One residue stands out on the face of the target that this binder is modelled against: a lone tryptophan, a broad aromatic side chain among helices lined mostly with leucine, isoleucine, valine and acidic residues. The target is the N-terminal domain of the magnesium transporter MgtE from Vibrio parahaemolyticus. The binder is a small protein of three helices.

Target sequence: MMIDSSQLQINRKVPHLLAEIIKAIESTEDLSFLKDYQEAQIANILESVNIAYRKRVIEAVPPEKYWTVLNLLRYDTAKHIHQSLNKELQHERLAYITDSELIIFADFLPTEFVDEYLIDQSEESVAHIQQALSYEITKWGDMPSRIF

Starting binder sequence: NERRRRRLRRRIKILYFIGRRRAARRGDAELEEIADRAYEAALENDDDAAAERLLAELLERMN

Here is the predicted structure of the unmutated complex.
Amino acid sequence: MMIDSSQLQINRKVPHLLAEIIKAIESTEDLSFLKDYQEAQIANILESVNIAYRKRVIEAVPPEKYWTVLNLLRYDTAKHIHQSLNKELQHERLAYITDSELIIFADFLPTEFVDEYLIDQSEESVAHIQQALSYEITKWGDMPSRIF
Amino acid sequence: NERRRRRLRRRIKILYFIGRRRAARRGDAELEEIADRAYEAALENDDDAAAERLLAELLERMN
């Protein structure tokens, strides 16, 4: 009996997806097909492509998948990609951030956004956030590369 | 190193706002001062040694 894992399927598809993305960019085709791929596949592509293609790829990712994709990247890659977006695109994507992603990415998030986010949280949510920061509990504190 | 600095900055950046709000609720001027100094050390001056000391003071006083 075999048990397939999503990691195995993702790894086997990365070379195919990379070629499809490069072909679409070079042929001036849209990248709307990215909506059909898992965040881990997209993250692997972003770590693999030429820096010049990263903006085009990340802009084609649905906004609701954005932080999940960034959370699978090396920290410096995620920071660079986020900072490469114009402010309107950044603002749109900030609407989808979660508590855990706020904690992970706080260093490069706008200070005013962090303030506003915390004002809107319940006392229970704030206590959870404080607890995570007090014990340095971080799943992605170093933003490990997940290119597989 | 850069990884440790990143963690220090993100912890203080978030805890600063929590601490300031709590200080206001409690009327705790010392907590407010500790939070302000921690933020300045970590986010404005890149003074890692001061920021680490002030983070510890901040966490202790927030409880």

That tryptophan is the target's Trp140. Nearby lie the target's Leu133 and Ile137, and further along are Asp107, Thr111, Val114 and Asp115. The starting binder meets this surface mainly with helix 1, which is rich in arginine. No one has measured binding here: every structure and every effect below comes out of a prediction model.

Each variant is made from the best design so far, and replaces it only if predicted to do better. Try to answer each problem before reading its solution.

## Variant 1: Phe17 to Tyr, Ile34 to Leu

Problem: In the binder's helix 1, Phe17 packs against the target's Thr111, Val114 and Asp115. Ile34, in helix 2, has no steady target contact. Is binding lost with Phe17 to Tyr plus Ile34 to Leu?

Solution: Yes, binding is predicted to decline, and by a large margin. The model finds no placement it trusts, so there are no new contacts to read. Tyrosine's added hydroxyl may suit this packed spot poorly, but the two mutations are not separated.

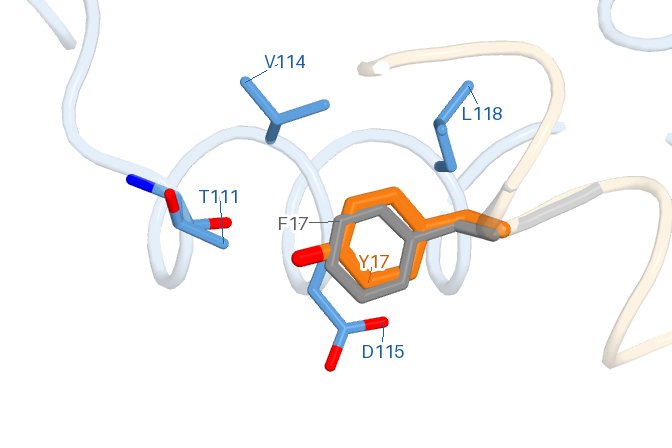
Phe17 to Tyr laid onto the earlier design's pose, near target residues Thr111, Val114, Asp115 and Leu118, with the old side chain gray, the new one orange and the target blue. In every panel, a dashed line is a polar contact in that particular model; the discussion ignores those that don't recur across predictions.

## Variant 2: Tyr39 to Arg

Problem: Tyr39, in the binder's helix 2, hydrogen-bonds to the target's Thr111. Predict the outcome of Tyr39 to Arg on complex formation with the target.

Solution: Complex formation is predicted to be strongly disfavoured. With this single mutation the model loses a reliable pose. A likely reason is that arginine brings charge and flexibility where a polar aromatic ring had met Thr111.

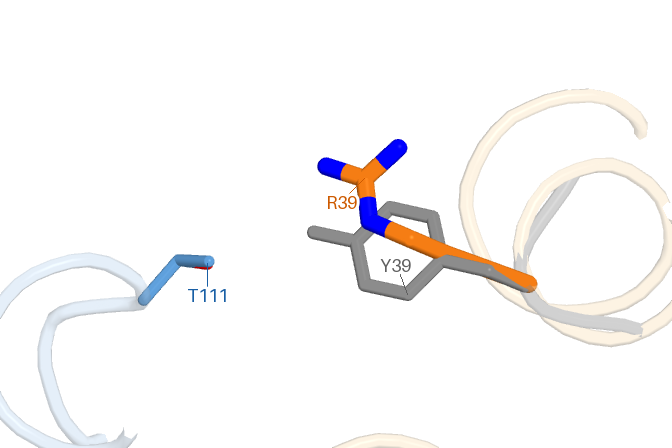
Tyr39 to Arg laid onto the earlier design's pose, beside the target's Thr111.

## Variant 3: Arg3 to Glu, Phe17 to Pro, Glu52 to Lys

Problem: Phe17 again packs on the target's Thr111, Val114 and Asp115. Arg3, near the start of helix 1, and Glu52, in helix 3, hold no steady contact. Report the expected binding outcome of the three mutations relative to the best design so far.

Solution: Likely much impaired relative to the reference. No dependable interface is predicted. Proline tends to break helices, which could disturb helix 1, though the blame cannot be assigned among three mutations.

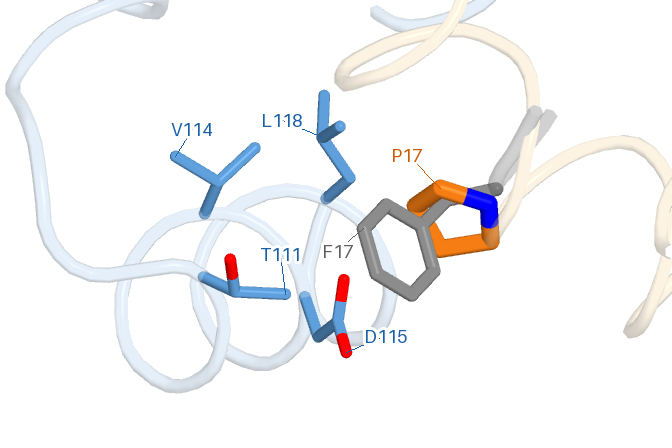
Phe17 to Pro, with the target's Thr111, Val114, Asp115 and Leu118.

## Variant 4: Arg11 to Gln, Lys13 to Leu, Met62 to Gln

Problem: In helix 1, Arg11 packs on the target's Leu133 and Glu136, forms a salt bridge with Glu136 and hydrogen-bonds to the backbone of Leu133 and Ser134. Lys13 packs on Thr111 and hydrogen-bonds to the backbone of Ala106 and Leu109. Met62, in helix 3, packs on Gln130. Rate the combined mutations as positive, negative or null for affinity.

Solution: Strongly negative, most likely. The predicted complex has no settled geometry. Two positive charges go at once, and leucine cannot replace lysine's hydrogen bonds; which change matters most stays open.

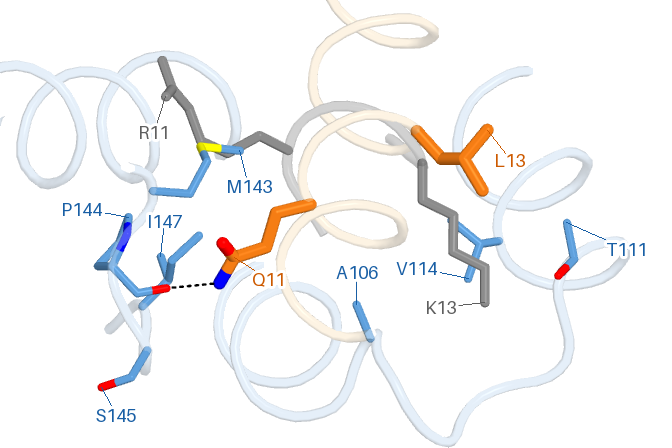
Arg11 to Gln and Lys13 to Leu, near target residues including Ala106, Thr111, Val114 and Met143.

## Variant 5: Arg6 to Leu, Arg10 to His, Phe17 to Gly

Problem: All three positions lie in helix 1. Arg6 packs on the target's Tyr75 and Asp107, Arg10 only grazes a group that includes Ile103, Asp107 and Trp140, and Phe17 fills its place by Thr111, Val114 and Asp115. Is binding lost with these mutations?

Solution: Yes, binding is predicted to decline. None of the three new side chains keeps a steady target contact. Glycine has no side chain to pack with, which probably contributes, but the trio is not dissected.

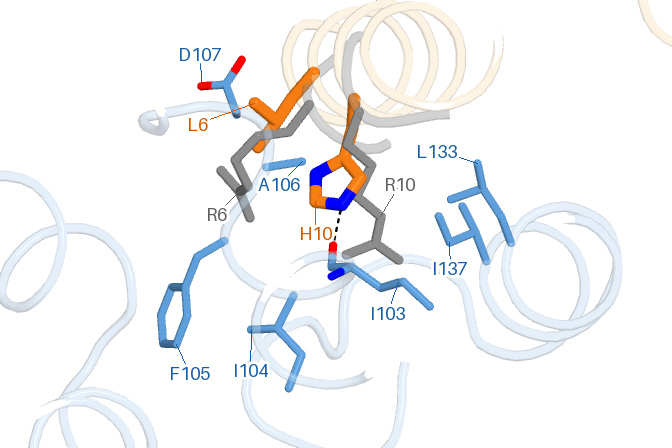
Arg6 to Leu and Arg10 to His, near target residues including Ile103, Ala106, Asp107 and Leu133.

## Variant 6: Arg4 to Phe

Problem: Arg4 sits near the start of helix 1 and makes no steady target contact. Predict the outcome of Arg4 to Phe on complex formation with the target.

Solution: Complex formation is predicted to be favoured. Yet Phe4 has no steady target contact either; instead, the whole binder shifts in its pose. The contacts do not explain the gain. Phe4 is carried forward.

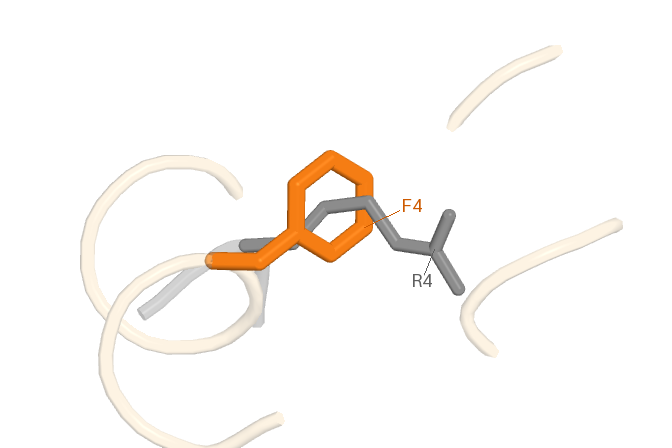
Arg4 to Phe, with no target residue close enough to be drawn.

## Variant 7: Arg11 to Tyr, Glu52 to Lys, Leu59 to Val

Problem: In the shifted pose, Arg11 packs on the target's Leu133, Glu136 and Ile137, with a salt bridge to Glu136 and a hydrogen bond to its backbone. Leu59, in helix 3, packs on Ile137, while Glu52 touches nothing steadily. Report the expected binding outcome relative to the best design so far.

Solution: Likely impaired relative to the reference. Tyr11 still packs on the same three residues, but the salt bridge is gone. Val59 loses its contact, and Lys52 only brushes Ile147. Phe4 gains packing on Trp140, evidently not enough to compensate. Losing the charge pair is a plausible cause, not yet isolated.

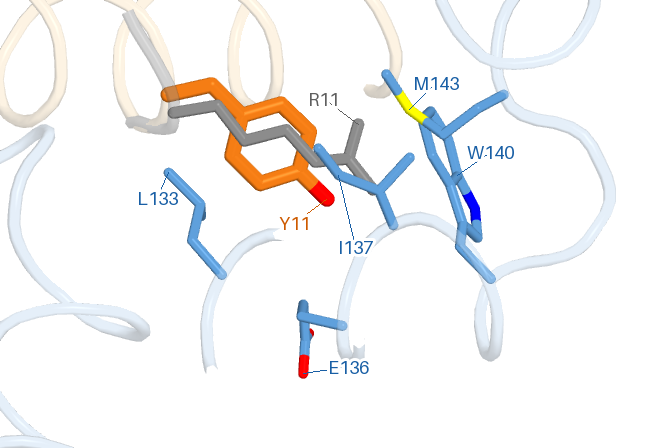
Arg11 to Tyr, near the target's Leu133, Glu136, Ile137, Trp140 and Met143.

## Variant 8: Arg11 to Tyr

Problem: Now the Arg11 mutation stands alone, with the same starting contacts to Leu133, Glu136 and Ile137. Rate Arg11 to Tyr as positive, negative or null for affinity.

Solution: Negative, most likely. Tyr11 packs on Leu133 and Ile137 but gives up Glu136 altogether. Elsewhere, Arg21 gains a salt bridge with Glu123, while Ile14 loses Leu102 and Leu118. An uncharged ring cannot pair with an acid as arginine does, which probably accounts for part of the loss.

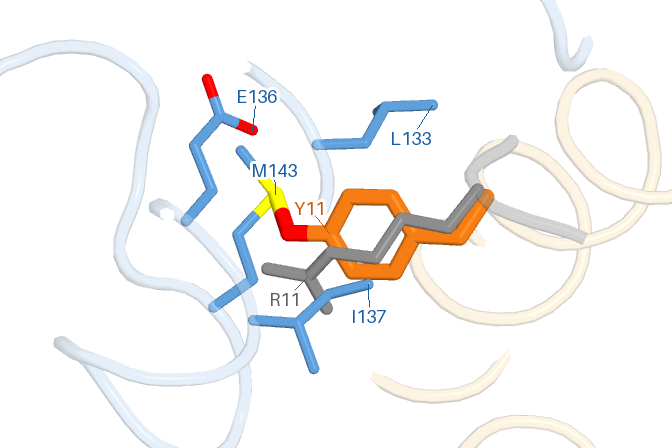
Arg11 to Tyr as a single mutation, near the target's Leu133, Glu136, Ile137 and Met143.

## Variant 9: Arg21 to Met

Problem: Arg21, further along helix 1, makes a salt bridge with the target's Asp115, hydrogen-bonds to that residue's backbone and packs on Ile119. Is binding lost with Arg21 to Met?

Solution: Yes, binding is predicted to decline sharply, with no trustworthy pose left. Methionine could still pack, but it has no charge to offer Asp115, and that is the likeliest reason.

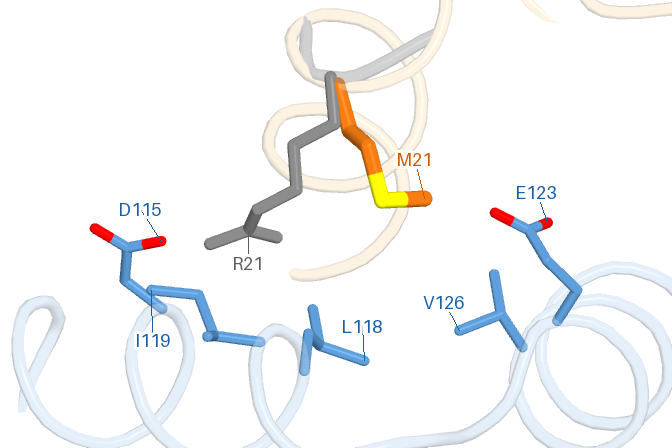
Arg21 to Met laid onto the earlier design's pose, near the target's Asp115, Leu118, Ile119, Glu123 and Val126.

## Variant 10: Lys13 to Arg, Phe17 to Trp, Arg22 to Glu

Problem: Lys13 packs on the target's Thr111 and hydrogen-bonds to the backbone of Ala106 and Leu109. Phe17 packs on Thr111, Val114 and Asp115, and Arg22 hydrogen-bonds to Gln130. Predict the outcome of the three mutations on complex formation with the target.

Solution: Complex formation is predicted to be heavily disfavoured, and the model cannot place the binder with confidence. Tryptophan may be too large for phenylalanine's spot, but any of the three could be responsible.

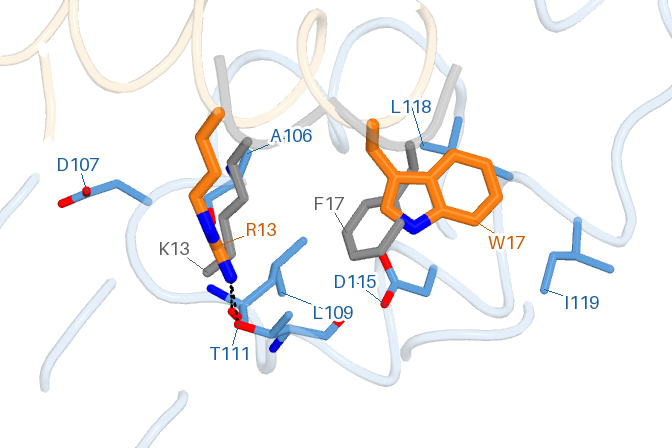
Lys13 to Arg and Phe17 to Trp, near target residues including Ala106, Leu109, Thr111 and Asp115.

## Variant 11: Arg10 to Phe, Arg22 to Ser, Leu59 to Ile

Problem: Arg10 makes a salt bridge with the target's Glu136 and hydrogen-bonds to the backbone of Ile104. Arg22 hydrogen-bonds to Gln130, and Leu59 packs on Ile137. Report the expected binding outcome relative to the best design so far.

Solution: Likely impaired relative to the reference. Phe10 finds new packing on Ile103, Leu133 and Met143, and Ile59 moves to Ser134, but Ser22 touches nothing steadily. The extra greasy contact seems not to repay the lost polar ones, though the shares are unknown.

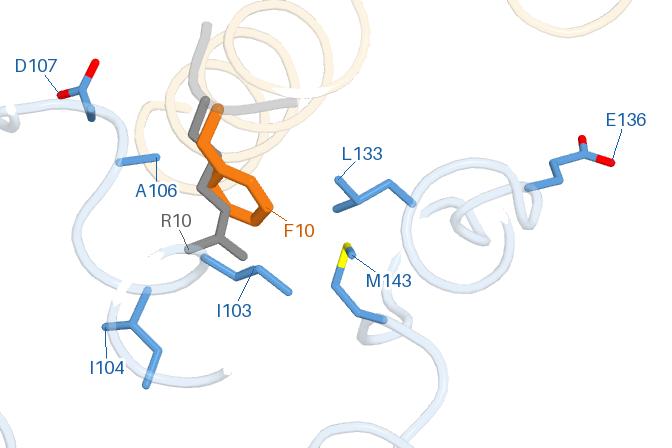
Arg10 to Phe, near target residues including Ile103, Asp107, Leu133, Glu136 and Met143.

## Variant 12: Phe17 to Pro, Leu59 to Val

Problem: Phe17 packs on the target's Thr111, Val114 and Asp115; Leu59 packs on Ile137. Rate the pair as positive, negative or null for affinity.

Solution: Strongly negative, most likely. Pro17 packs on Asp115 and Leu118 but leaves Thr111 and Val114, and Val59 has no steady contact. Arg10 also loses its salt bridge with Glu136. Proline's poor fit within a helix is a reasonable suspect, though the pair was changed together.

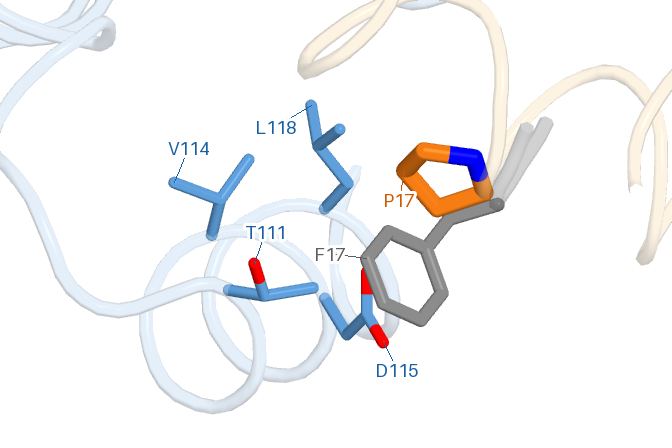
Phe17 to Pro, near the target's Thr111, Val114, Asp115 and Leu118.

## Variant 13: Leu55 to Arg

Problem: Leu55, in helix 3, packs on the target's Ile137. Is binding lost with Leu55 to Arg?

Solution: Yes, binding is predicted to decline by a wide margin. Arg55 merely skims the stretch from Leu133 to Ile137, and Arg10 loses its salt bridge with Glu136. A charged side chain is probably a poor partner for greasy Ile137.

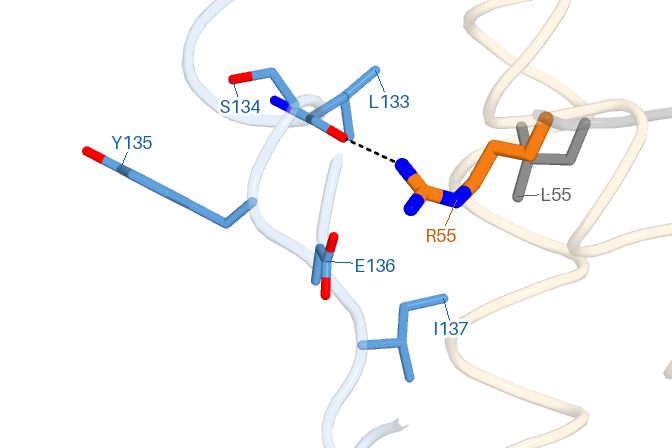
Leu55 to Arg, near the target's Leu133, Ser134, Tyr135, Glu136 and Ile137.

## Variant 14: Arg7 to Gln, Glu52 to Lys

Problem: Arg7, in helix 1, packs on the target's Asp142. Glu52, in helix 3, has no steady contact. Predict the outcome of the two mutations on complex formation with the target.

Solution: Complex formation is predicted to be favoured. Gln7 packs on Trp140 instead, and Arg10 now packs on Ile103 and Asp107. Lys52 has no steady contact yet. The new packing on Trp140 may help, but the pair shares the credit. Both mutations join Phe4 in the best design so far.

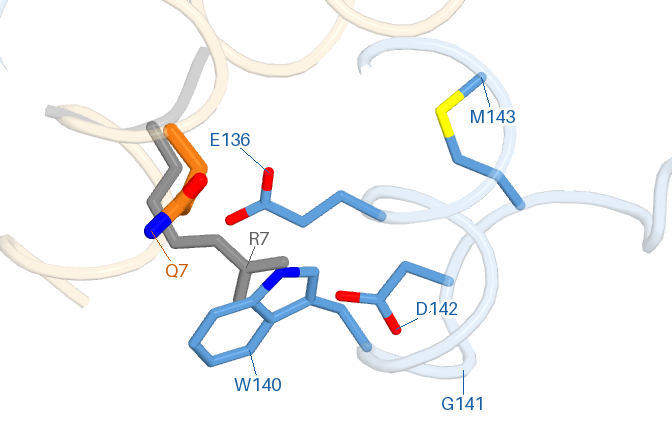
Arg7 to Gln, near the target's Glu136, Trp140, Gly141, Asp142 and Met143.

## Variant 15: Arg9 to Leu, Ala56 to Ile, Leu59 to Val

Problem: Arg9, in helix 1, packs on the target's Asp107 and forms a salt bridge with it. In helix 3, Ala56 touches nothing steadily and Leu59 packs on Ser134. Report the expected binding outcome relative to the best design so far.

Solution: Likely improved relative to the reference. Ile56 packs on Ile137 and Trp140, Val59 reaches both Ser134 and Ile137, and Phe4 gains Ser145 and Phe148. Leu9 barely meets Asp107. Added greasy packing plausibly outweighs the lost salt bridge, though no mutation is isolated. All three are carried forward.

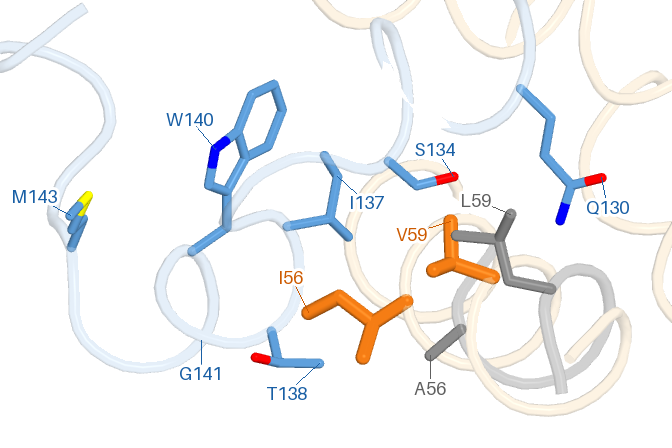
Ala56 to Ile and Leu59 to Val, near target residues including Ser134, Ile137, Trp140 and Met143.

## Variant 16: Phe17 to Arg, Ile18 to Leu

Problem: Phe17 keeps its packing on the target's Thr111, Val114 and Asp115. Its neighbour Ile18 packs on Leu118, Val126 and Gln130. Rate the pair as positive, negative or null for affinity.

Solution: Strongly negative, most likely, with no reliable pose. Arginine could in principle attract Asp115, but it gives up the aromatic ring, the more probable culprit of the two changes.

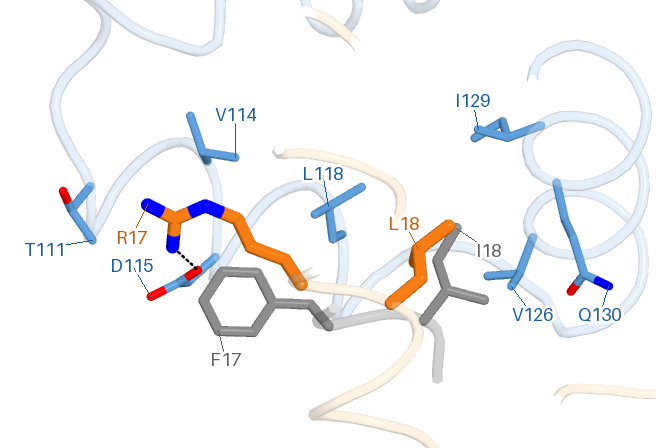
Phe17 to Arg and Ile18 to Leu, near target residues including Thr111, Val114, Asp115, Leu118 and Val126.

## Variant 17: Tyr39 to Glu

Problem: Tyr39 in helix 2 now packs on the target's Thr111. Is binding lost with Tyr39 to Glu?

Solution: Yes, binding is predicted to decline greatly. Glu39 has no steady contact, and Lys13 loses Val114. As arginine also fails here in the model, loss of the aromatic ring is a likelier reason than the sign of the charge.

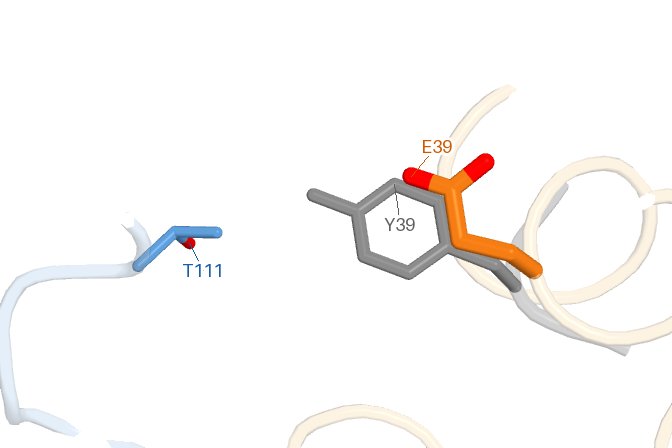
Tyr39 to Glu, beside the target's Thr111.

## Variant 18: Lys52 to Gln

Problem: Lys52, in helix 3, now packs on the target's Trp140 and hydrogen-bonds to the backbone of Trp140 and Met143. Predict the outcome of Lys52 to Gln on complex formation with the target.

Solution: Complex formation is predicted to be disfavoured. Gln52 only grazes Trp140, Ile56 loses its packing there, and Val59 loses Ile137. Glutamine is shorter and uncharged, so it probably cannot reach the same partners.

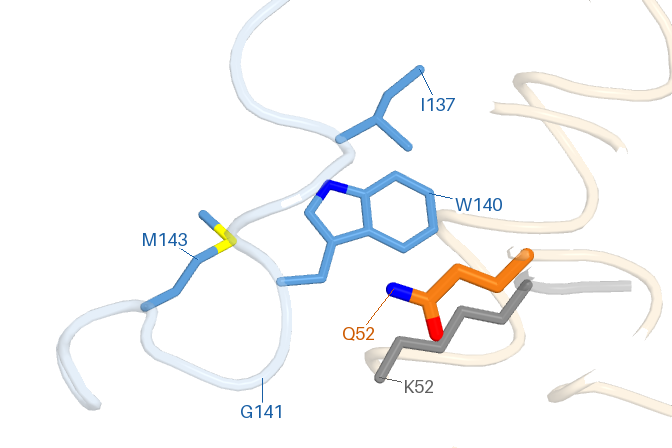
Lys52 to Gln, near the target's Ile137, Trp140, Gly141 and Met143.

## Variant 19: Phe17 to Tyr, Arg21 to Tyr, Ile56 to Ala

Problem: Phe17 packs on the target's Thr111, Val114 and Asp115, Arg21 just brushes Leu118 and Ile119, and Ile56 packs on Ile137 and Trp140. Report the expected binding outcome of the three mutations relative to the best design so far.

Solution: Likely far worse than the reference, with no pose to rely on. Alanine is too small to replace isoleucine's packing, which may contribute, but the three changes cannot be told apart.

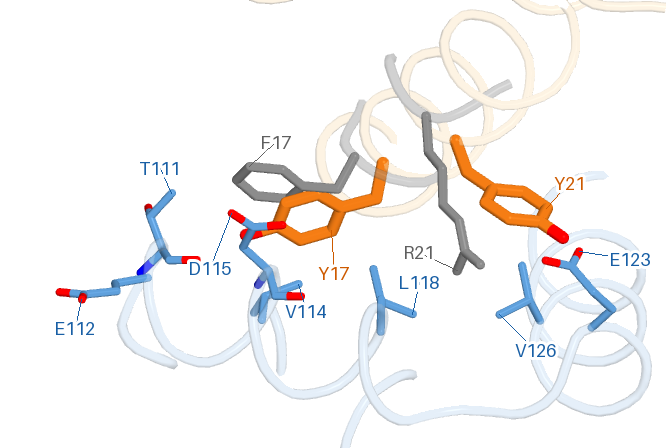
Phe17 to Tyr and Arg21 to Tyr laid onto the earlier design's pose, near target residues including Thr111, Val114, Asp115, Leu118 and Glu123.

## The overall best

The overall best is the design reached at variant 15. It carries Arg4 to Phe, Arg7 to Gln, Arg9 to Leu, Glu52 to Lys, Ala56 to Ile and Leu59 to Val, and is predicted to be far better than the start.

Final binder sequence: NERFRRQLLRRIKILYFIGRRRAARRGDAELEEIADRAYEAALENDDDAAAKRLLIELVERMN

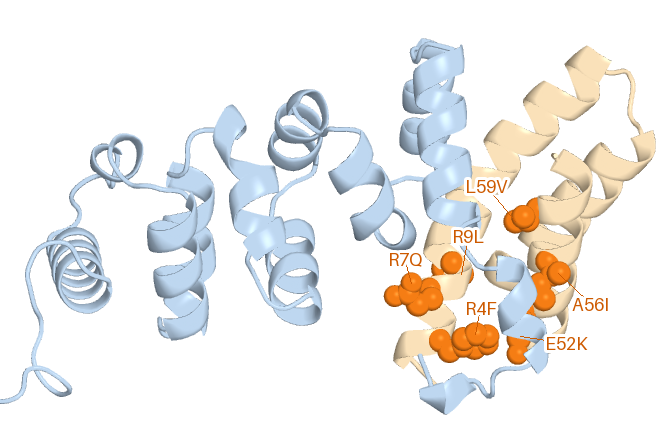
The whole final complex, target pale blue and binder pale orange, with the side chains that differ from the start as orange spheres.

## What this target wants from a binder

The predictions favor a greasy patch around the target's Trp140 and Ile137. In the final design Phe4, Leu55, Ile56 and Val59 supply it, joined by Lys52, whose length and charge also serve the nearby backbone. Arginine at 55 and glutamine at 52 are each predicted to hurt on their own.

At the other end, keep an aromatic at 39 against Thr111: arginine and glutamate both fail there in the model. Keep phenylalanine at 17 too. Every replacement tried falls behind, though always alongside other mutations, so this lesson is less certain.

Positive charge is worth keeping where it has a partner. Arg11 outperforms tyrosine in a clean comparison, and Arg21 outperforms methionine in the earlier pose, though its contacts are weaker later. Lys13, Arg10 and Arg22 also look useful, but were changed only in groups. Charge is not sacred everywhere: the gains at 4, 7 and 9 all came with an arginine removed, the last two in combinations.

What to avoid, then, is charge pressed against the greasy patch, proline within helix 1, and trading a well-partnered arginine or lysine for a neutral side chain.